# Antibody mutations against a DUF4440 domain protein

An arginine on a strand of the target, a DUF4440 domain-containing protein from Acidobacteriota, lies at the centre of the site, where both chains of an antibody Fv meet it.

Target sequence: MATTPSYDNGREEIRLLVKKINDAWLDCPPQKIAAILGQYFDDEIVMKGAAFKNMGRGKSMCIKSYQDFVQQADIRECTISEPDIDIFDDTATATYSWDMVYTMNRKTYHEGGYDLFVFARKQGRWLAVWRAVLPGSRLEQLKAVPHY

Starting Fv: VH: DVQLQESGPSLVKPSQTLSLTCSVTGDSKRAVQWSWIRKFPGNRLEYMGYVYRNGKIKYNPSLKSRISITRDTSKNQYYLDLNSVTTEDTATYYCANGLLTYWGQGTLVTVSA VL: DIVLTQSPATLSVTPGNSVSLSCRASQSVDNNLHWYQQKSHESPRLLIKAISVLESGIPSRFSGSGSGTDFTLSINSVETEDFGMYFCQQDGTGIATFGGGTKLEIK

Here is the predicted structure of the unmutated complex.
Amino acid sequence: MATTPSYDNGREEIRLLVKKINDAWLDCPPQKIAAILGQYFDDEIVMKGAAFKNMGRGKSMCIKSYQDFVQQADIRECTISEPDIDIFDDTATATYSWDMVYTMNRKTYHEGGYDLFVFARKQGRWLAVWRAVLPGSRLEQLKAVPHY
Amino acid sequence: DVQLQESGPSLVKPSQTLSLTCSVTGDSKRAVQWSWIRKFPGNRLEYMGYVYRNGKIKYNPSLKSRISITRDTSKNQYYLDLNSVTTEDTATYYCANGLLTYWGQGTLVTVSA
Amino acid sequence: DIVLTQSPATLSVTPGNSVSLSCRASQSVDNNLHWYQQKSHESPRLLIKAISVLESGIPSRFSGSGSGTDFTLSINSVETEDFGMYFCQQDGTGIATFGGGTKLEIK
Repeated sequence: MATTPSYDNGREEIRLLVKKINDAWLDCPPQKIAAILGQYFDDEIVMKGAAFKNMGRGKSMCIKSYQDFVQQADIRECTISEPDIDIFDDTATATYSWDMVYTMNRKTYHEGGYDLFVFARKQGRWLAVWRAVLPGSRLEQLKAVPHY
Repeated sequence: DVQLQESGPSLVKPSQTLSLTCSVTGDSKRAVQWSWIRKFPGNRLEYMGYVYRNGKIKYNPSLKSRISITRDTSKNQYYLDLNSVTTEDTATYYCANGLLTYWGQGTLVTVSA
Repeated sequence: DIVLTQSPATLSVTPGNSVSLSCRASQSVDNNLHWYQQKSHESPRLLIKAISVLESGIPSRFSGSGSGTDFTLSINSVETEDFGMYFCQQDGTGIATFGGGTKLEIK
């Protein structure tokens, strides 16, 4: 039986890693997220936001952004697309879209956007070293009003 | 797509606990919230409460002292317990998920001595 | 809790004619107003979300409009499959609530 090329194996590893990252913040209470995500993020991960604004550096800060969202938001629906993955030796990129309905601070939001991750292979393991969270189009999005 | 199926007893005596199960099959990736709704005789719908994928819950205040919604993610099942029922709890009970996009077929529960 | 008042309670119509169903909220729900259809012996089906956005697979003869506290579901050229119960629902404040429903029946 012929084996799969190493490129295909690398793409599958990154696909599973993206899934594990997203399942962590969707499945787990905020206090358990740090231990799970800490396995996947490089200590010096770089964070970018809208228009690629620098949002900071460091594993703890990146994890905190996930924890804060889950703690502040009641997520009602979340769709995450299959990632588009490219491998360049020990570097990989993953891009995917997300669409969420959530309630935060008495407001219900229907938002879409994109995540971009860059992974580096370090000592046989893939770690996230760079992340951007990019807003999507607002023209067709639903809007909501805050409530208590 | 997601499919939901309610199950449980069709007859419950007053003062007892009504217990129902919602079994979910299919792709649940989009739904993070599972809800219970009931329809009384006379076509009145009442939203009872929900549980999130991560275990968070919220109940209708009118039922808060009597209702419990729980989950078993390993079985992909969601449960409703309603304590101390009266004949006024006679209704068709539905489970639903998302923005109530997918509904189960409903199960009629009669509370009668 | 937000009370949703639907009118009329019953609406008789000959197939081919158009109808409008009203839903009024006791306070503003912004765009958090949704419409469901329930036919006899079936579960409710989502028709329209966020006032005016048709759910996938719903015929274009259905439309929604309104703002704030006053909302309308319109059915252009009613077909025989459209008869049944119609409910509005809000999920923008506190626990979700439903209107009392409008029965659409053949004249």

All structures and outcomes here are computed, and none has been confirmed by experiment. Numbering is sequential along each chain. Antibody residues are marked heavy or light, and unmarked residues belong to the target.

That arginine is Arg76, initially contacted by heavy Gln33, heavy Leu99 and light Asp91. Heavy Val32 rests on the same strand, while heavy Arg53 forms salt bridges with Asp23 and Asp27 on a helix. Each variant is made from the best design so far, the incumbent, and compared with it.

1. Problem: What happens when light Asp30, in CDR-L1, is mutated to Gly? Solution: Predicted binding is about the same, so the incumbent stays. The aspartate has no stable contact to lose, and glycine only grazes Arg106. Heavy-chain hydrogen bonds shift along the central strand without net benefit.

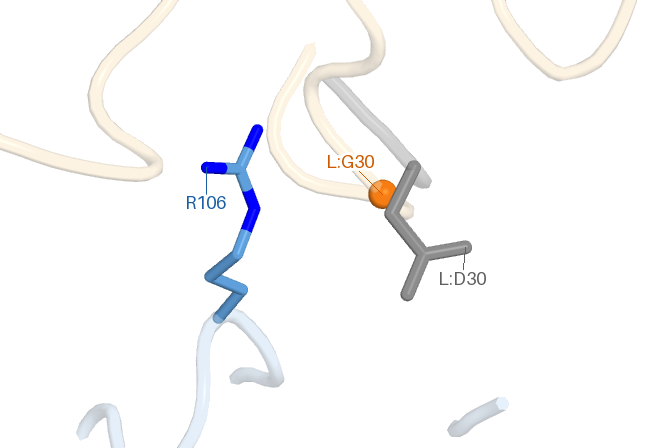
Light Asp30 to Gly near Arg106, with the old binder laid onto the new pose; close-ups show old side chains gray, new ones orange and target residues blue. Throughout, dashed lines are the polar contacts of just the one model drawn; the text goes by what most predictions agree on, which may be fewer bonds.

2. Problem: How does light Gly92 to Arg, in CDR-L3, fare? Solution: The variant is predicted to bind worse and is dropped. Glycine makes no lasting contact, and with arginine the complex cannot be placed reliably. Repulsion from nearby Arg106 and Lys107 is a possible cause.

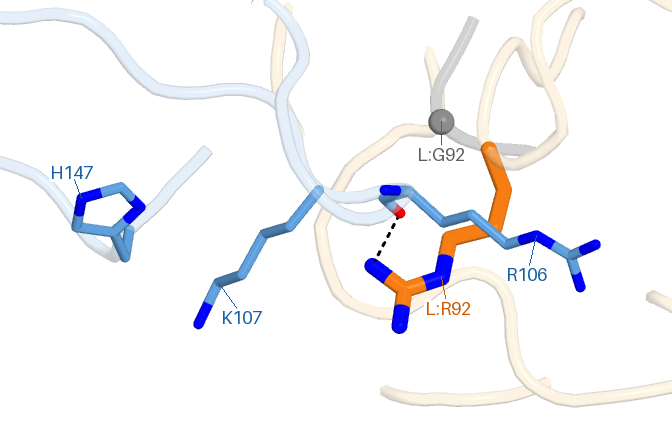
Light Gly92 to Arg, with Arg106, Lys107 and His147.

3. Problem: What does light Asn31 to Leu do in CDR-L1? Solution: It is predicted to bind worse, and the incumbent stands. The asparagine has no consistent target partner and the leucine variant has no dependable pose, so contacts cannot explain the loss.

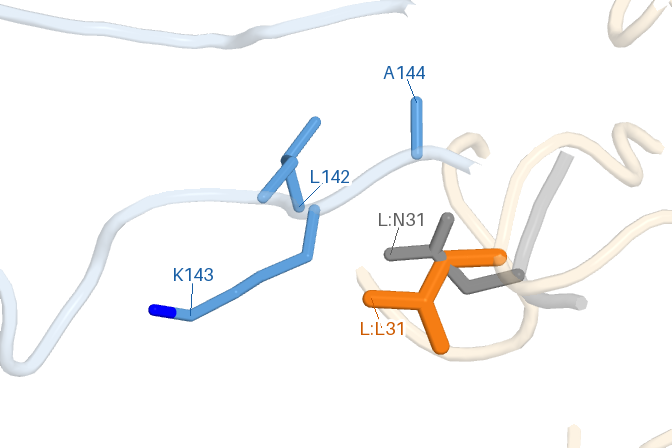
Light Asn31 to Leu, laid onto the earlier design's pose, with Leu142, Lys143 and Ala144.

4. Problem: What follows from heavy Lys29 to Ser, in CDR-H1? Solution: Predicted binding hardly moves, and the mutation is not kept. Lysine only brushes Cys78 and Glu82, and serine brushes Cys78 alone. Heavy Gly98 gains a backbone hydrogen bond to Arg76. The lysine's charge seems to contribute little at this edge.

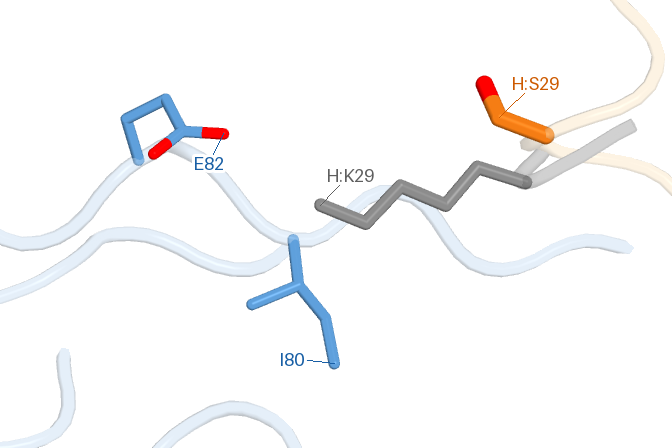
Heavy Lys29 to Ser, with Ile80 and Glu82.

5. Problem: How does light Asn31 to Tyr, in CDR-L1, compare? Solution: Tyrosine is predicted to bind worse and is discarded. As with leucine, no trustworthy pose emerges. The position may dislike larger, less polar side chains, although no contact demonstrates this.

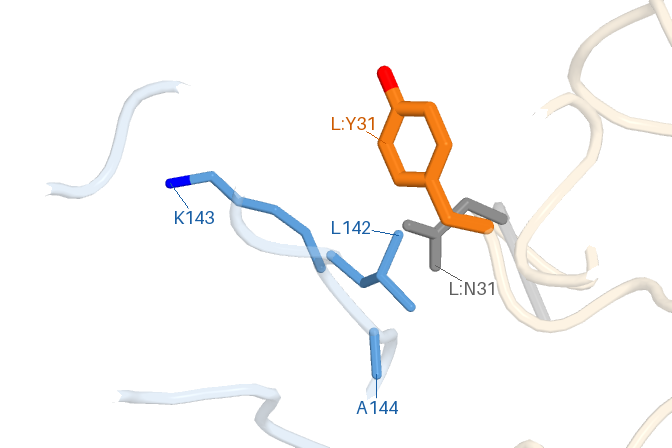
Light Asn31 to Tyr, laid onto the earlier design's pose, with Leu142, Lys143 and Ala144.

6. Problem: What is the effect of light Gly92 to Val, in CDR-L3? Solution: This variant is predicted to bind better and becomes the incumbent. Where glycine offered no regular contact, valine packs against Arg106. A compact, neutral group can lie along an arginine's hydrocarbon stem without repelling its tip, which may be why valine helps where arginine does not.

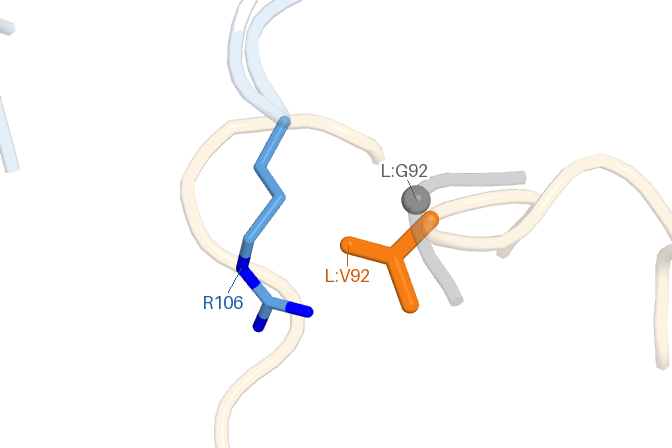
Light Gly92 to Val beside Arg106, with the old binder laid onto the new pose.

7. Problem: What comes of heavy Thr101 to Gln, in CDR-H3? Solution: The variant is predicted to bind worse, so threonine stays. Threonine hydrogen-bonds to Glu77, whereas glutamine hardly reaches it, perhaps because the longer chain misplaces its polar end. Heavy Asn97 picks up a bond to Glu77, but light Asp30 loses a salt bridge that it makes with Arg106 in the incumbent.

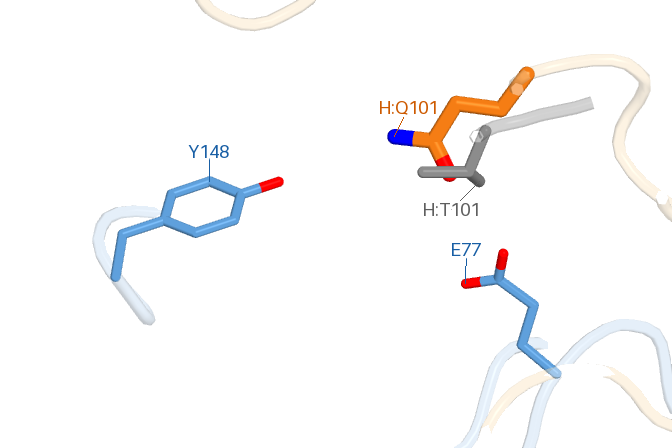
Heavy Thr101 to Gln, with Glu77 and Tyr148.

8. Problem: How does heavy Thr101 to Ser fare in the same loop? Solution: Predicted binding is essentially level, and the incumbent remains. Serine preserves the hydrogen bond to Glu77. Taken with glutamine, this suggests that a hydroxyl close to the backbone is useful and threonine's methyl is optional.

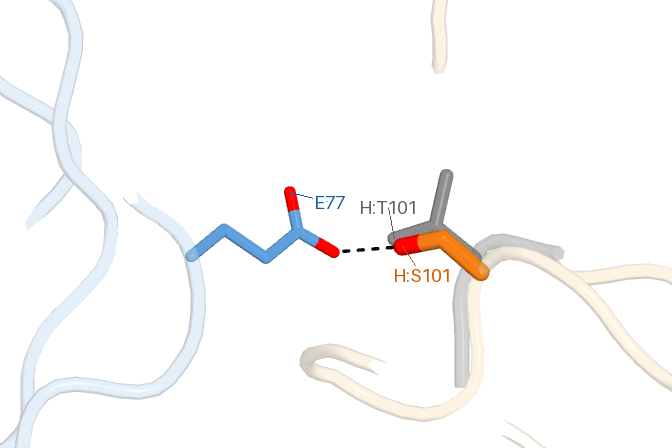
Heavy Thr101 to Ser, with Glu77.

9. Problem: What happens with heavy Val32 to Trp, in CDR-H1? Solution: It is predicted to bind far worse and is rejected. Valine nestles against Ile75, Arg76 and Glu77, while the tryptophan variant finds no convincing placement. The indole is probably too large for a spot so close to the strand.

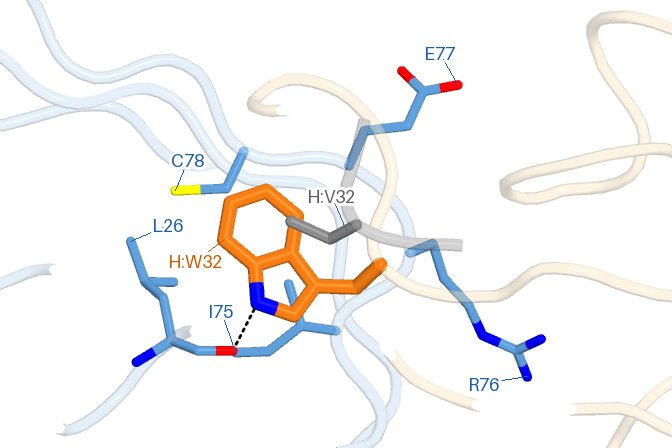
Heavy Val32 to Trp, with Leu26, Ile75, Arg76, Glu77 and Cys78.

10. Problem: What does light Asn32 to Ser do in CDR-L1? Solution: The serine variant is predicted to bind better and takes over as incumbent, retaining light Val92. Asparagine hydrogen-bonds to the Thr108 side chain and to the backbones of Arg106 and Thr108. Serine gives up only the Thr108 backbone bond, and light His34 now packs against Thr108. The shorter side chain may permit a closer fit.

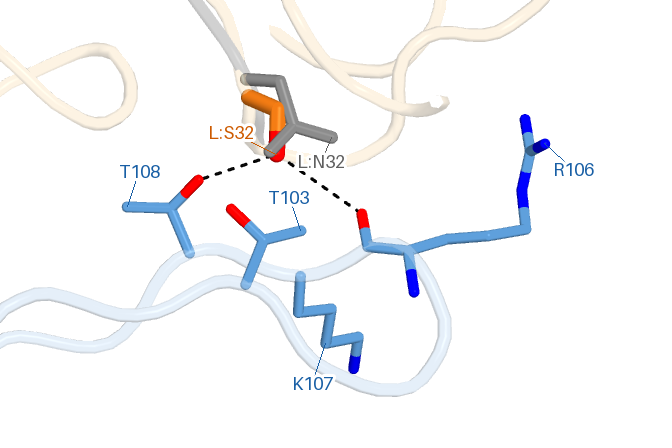
Light Asn32 to Ser, with Thr103, Arg106, Lys107 and Thr108.

11. Problem: How does heavy Leu99 to Val, in CDR-H3, turn out? Solution: Valine is predicted to bind worse, so leucine is retained. Both lie against Arg76 and Val101 and make a backbone hydrogen bond to Glu77. The unchanged partners leave the loss unexplained, though valine may fill the space less fully.

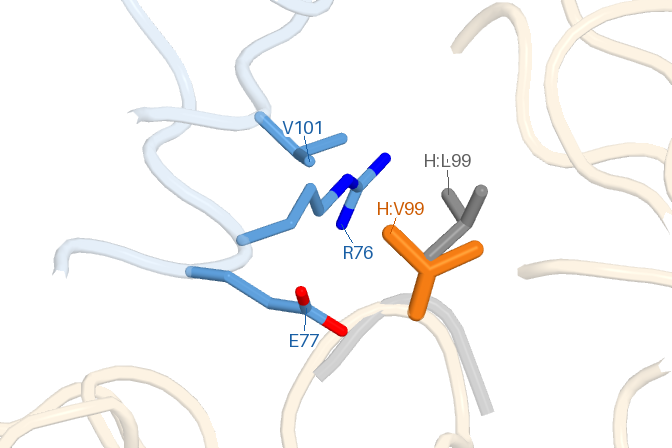
Heavy Leu99 to Val, with Arg76, Glu77 and Val101.

12. Problem: What results from light Asp91 to Gly, in CDR-L3? Solution: There is little change in predicted binding, and the incumbent holds. A backbone hydrogen bond to Arg76 replaces the salt bridge. Heavy Lys56 and light Asp30 also lose salt bridges, while CDR-L1 gains contacts with Lys107 and Thr108. Such rearrangement may be what makes the aspartate dispensable.

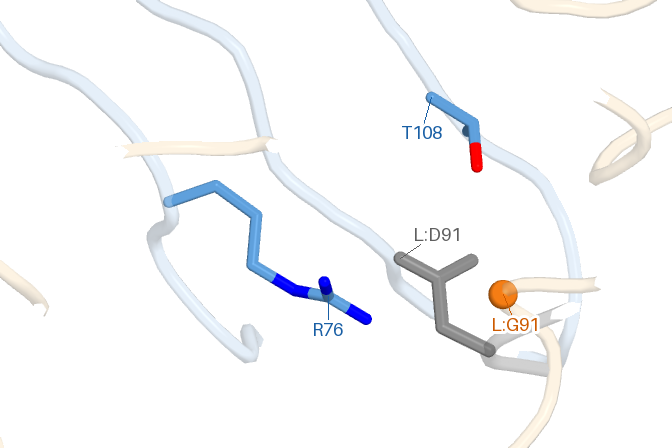
Light Asp91 to Gly, with Arg76 and Thr108.

13. Problem: What is the effect of light Lys49 to His, in the framework? Solution: The variant is predicted to bind worse and is set aside. Lysine packs against His110 and hydrogen-bonds to it, but histidine makes only a glancing contact. CDR-L1 also loses bonds to Arg106. Lysine's reach and flexibility probably matter here.

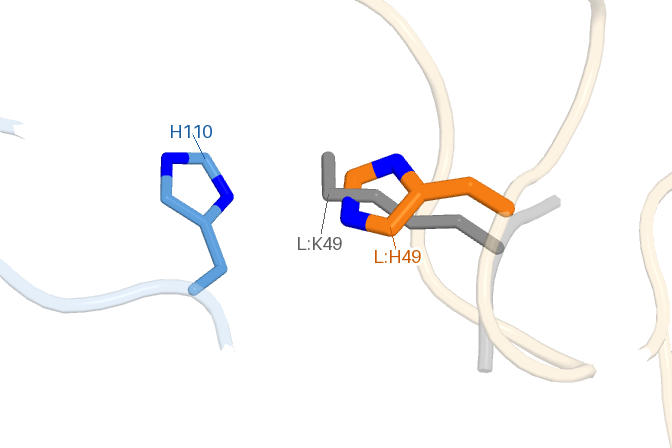
Light Lys49 to His, with His110.

14. Problem: How does heavy Ala31 to Leu, in CDR-H1, fare? Solution: Leucine is predicted to bind better and joins light Val92 and light Ser32 in the new incumbent. Alanine has no persistent contact, whereas leucine packs against Glu77, plausibly along its methylene groups. Heavy Gln33 and heavy Tyr50 gain hydrogen bonds to Asp74, and heavy Gln33 also bonds to the Ile75 backbone. Meanwhile, heavy Lys56 loses its salt bridge to Asp74, and heavy Leu99 and heavy Thr101 lose their bonds to Glu77. The gain may therefore reflect both packing and a reseated interface.

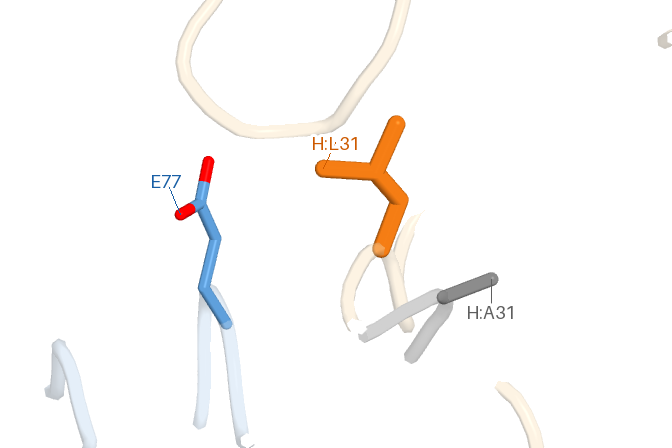
Heavy Ala31 to Leu, with Glu77.

15. Problem: What follows from light Ser32 to Val, in CDR-L1? Solution: This variant is predicted to bind far worse, and serine stays. Valine cannot make serine's hydrogen bond to Thr108 and scarcely meets that residue. Heavy Gln33 and heavy Tyr52 lose hydrogen bonds too. Together with the asparagine result, this suggests a need for a side chain both small and polar.

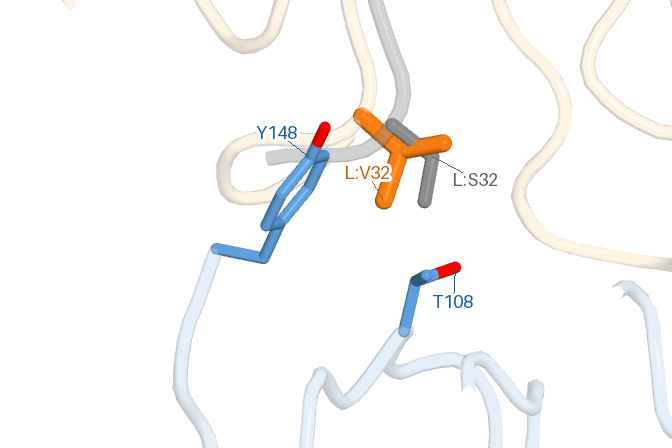
Light Ser32 to Val, with Thr108 and Tyr148.

16. Problem: What does heavy Arg30 to Asn do in CDR-H1? Solution: It is predicted to bind far worse, leaving the incumbent in place. Asparagine keeps the backbone hydrogen bond with Cys78 and packs against Thr79, but forfeits arginine's salt bridge to Glu77. A new bond from heavy Asn97 to Glu77 does not compensate, which points to the value of a long, positive side chain.

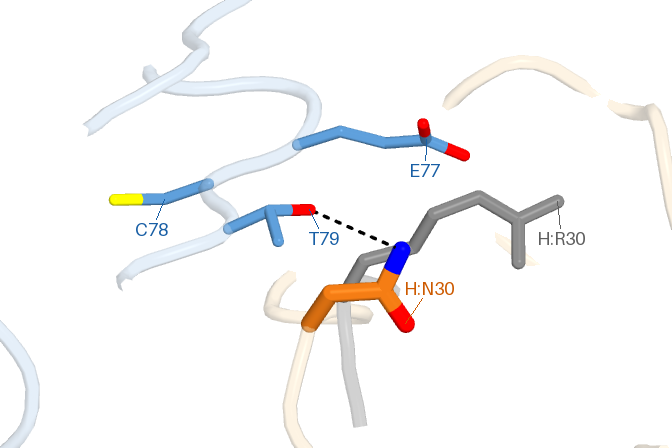
Heavy Arg30 to Asn, with Glu77, Cys78 and Thr79.

17. Problem: What happens when heavy Leu31, in CDR-H1, is mutated to Asp? Solution: The aspartate variant is predicted to bind far worse and is not kept. Leucine's packing on Glu77 gives way to a negative charge beside that glutamate, so repulsion and lost nonpolar contact are likely causes. Heavy Tyr52 also loses its bond to the Leu26 backbone.

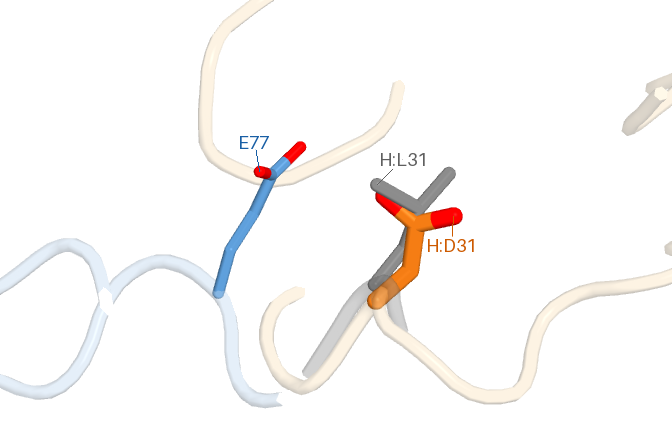
Heavy Leu31 to Asp, with Glu77.

The best design is variant 14, combining light Gly92 to Val, light Asn32 to Ser and heavy Ala31 to Leu. It is predicted to bind far better than the start, with moderate confidence in the modelled interface.

Final Fv: VH: DVQLQESGPSLVKPSQTLSLTCSVTGDSKRLVQWSWIRKFPGNRLEYMGYVYRNGKIKYNPSLKSRISITRDTSKNQYYLDLNSVTTEDTATYYCANGLLTYWGQGTLVTVSA VL: DIVLTQSPATLSVTPGNSVSLSCRASQSVDNSLHWYQQKSHESPRLLIKAISVLESGIPSRFSGSGSGTDFTLSINSVETEDFGMYFCQQDVTGIATFGGGTKLEIK

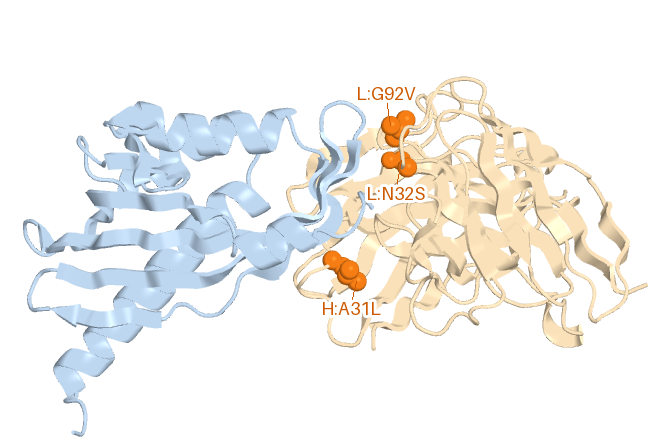
The whole final complex, with the target pale blue, the binder pale orange and side chains that differ from the start as orange spheres.

The predictions favor a binder that grips the strand from Asp74 to Cys78 with its heavy chain. Around Arg76 and Glu77, they favor a positive arginine at heavy 30, leucines at heavy 31 and 99, and a compact valine at heavy 32. Heavy 101 suits a short hydroxyl side chain, although its bond to Glu77 is absent from the final model. Heavy Gln33 and the contacts of heavy Arg53 with Asp23 and Asp27 also carry the modelled interface, but neither position is tested by mutation.

Along Arg106 to Thr108, the predictions favor a small hydrogen-bonding residue at light 32 and a compact nonpolar one at light 92, with lysine retained at light 49 and asparagine at light 31. The salt bridge from light Asp91 appears replaceable. They disfavor negative charge at heavy 31, positive charge at light 92, bulk at heavy 32 or light 31, and loss of the hydroxyl at light 32.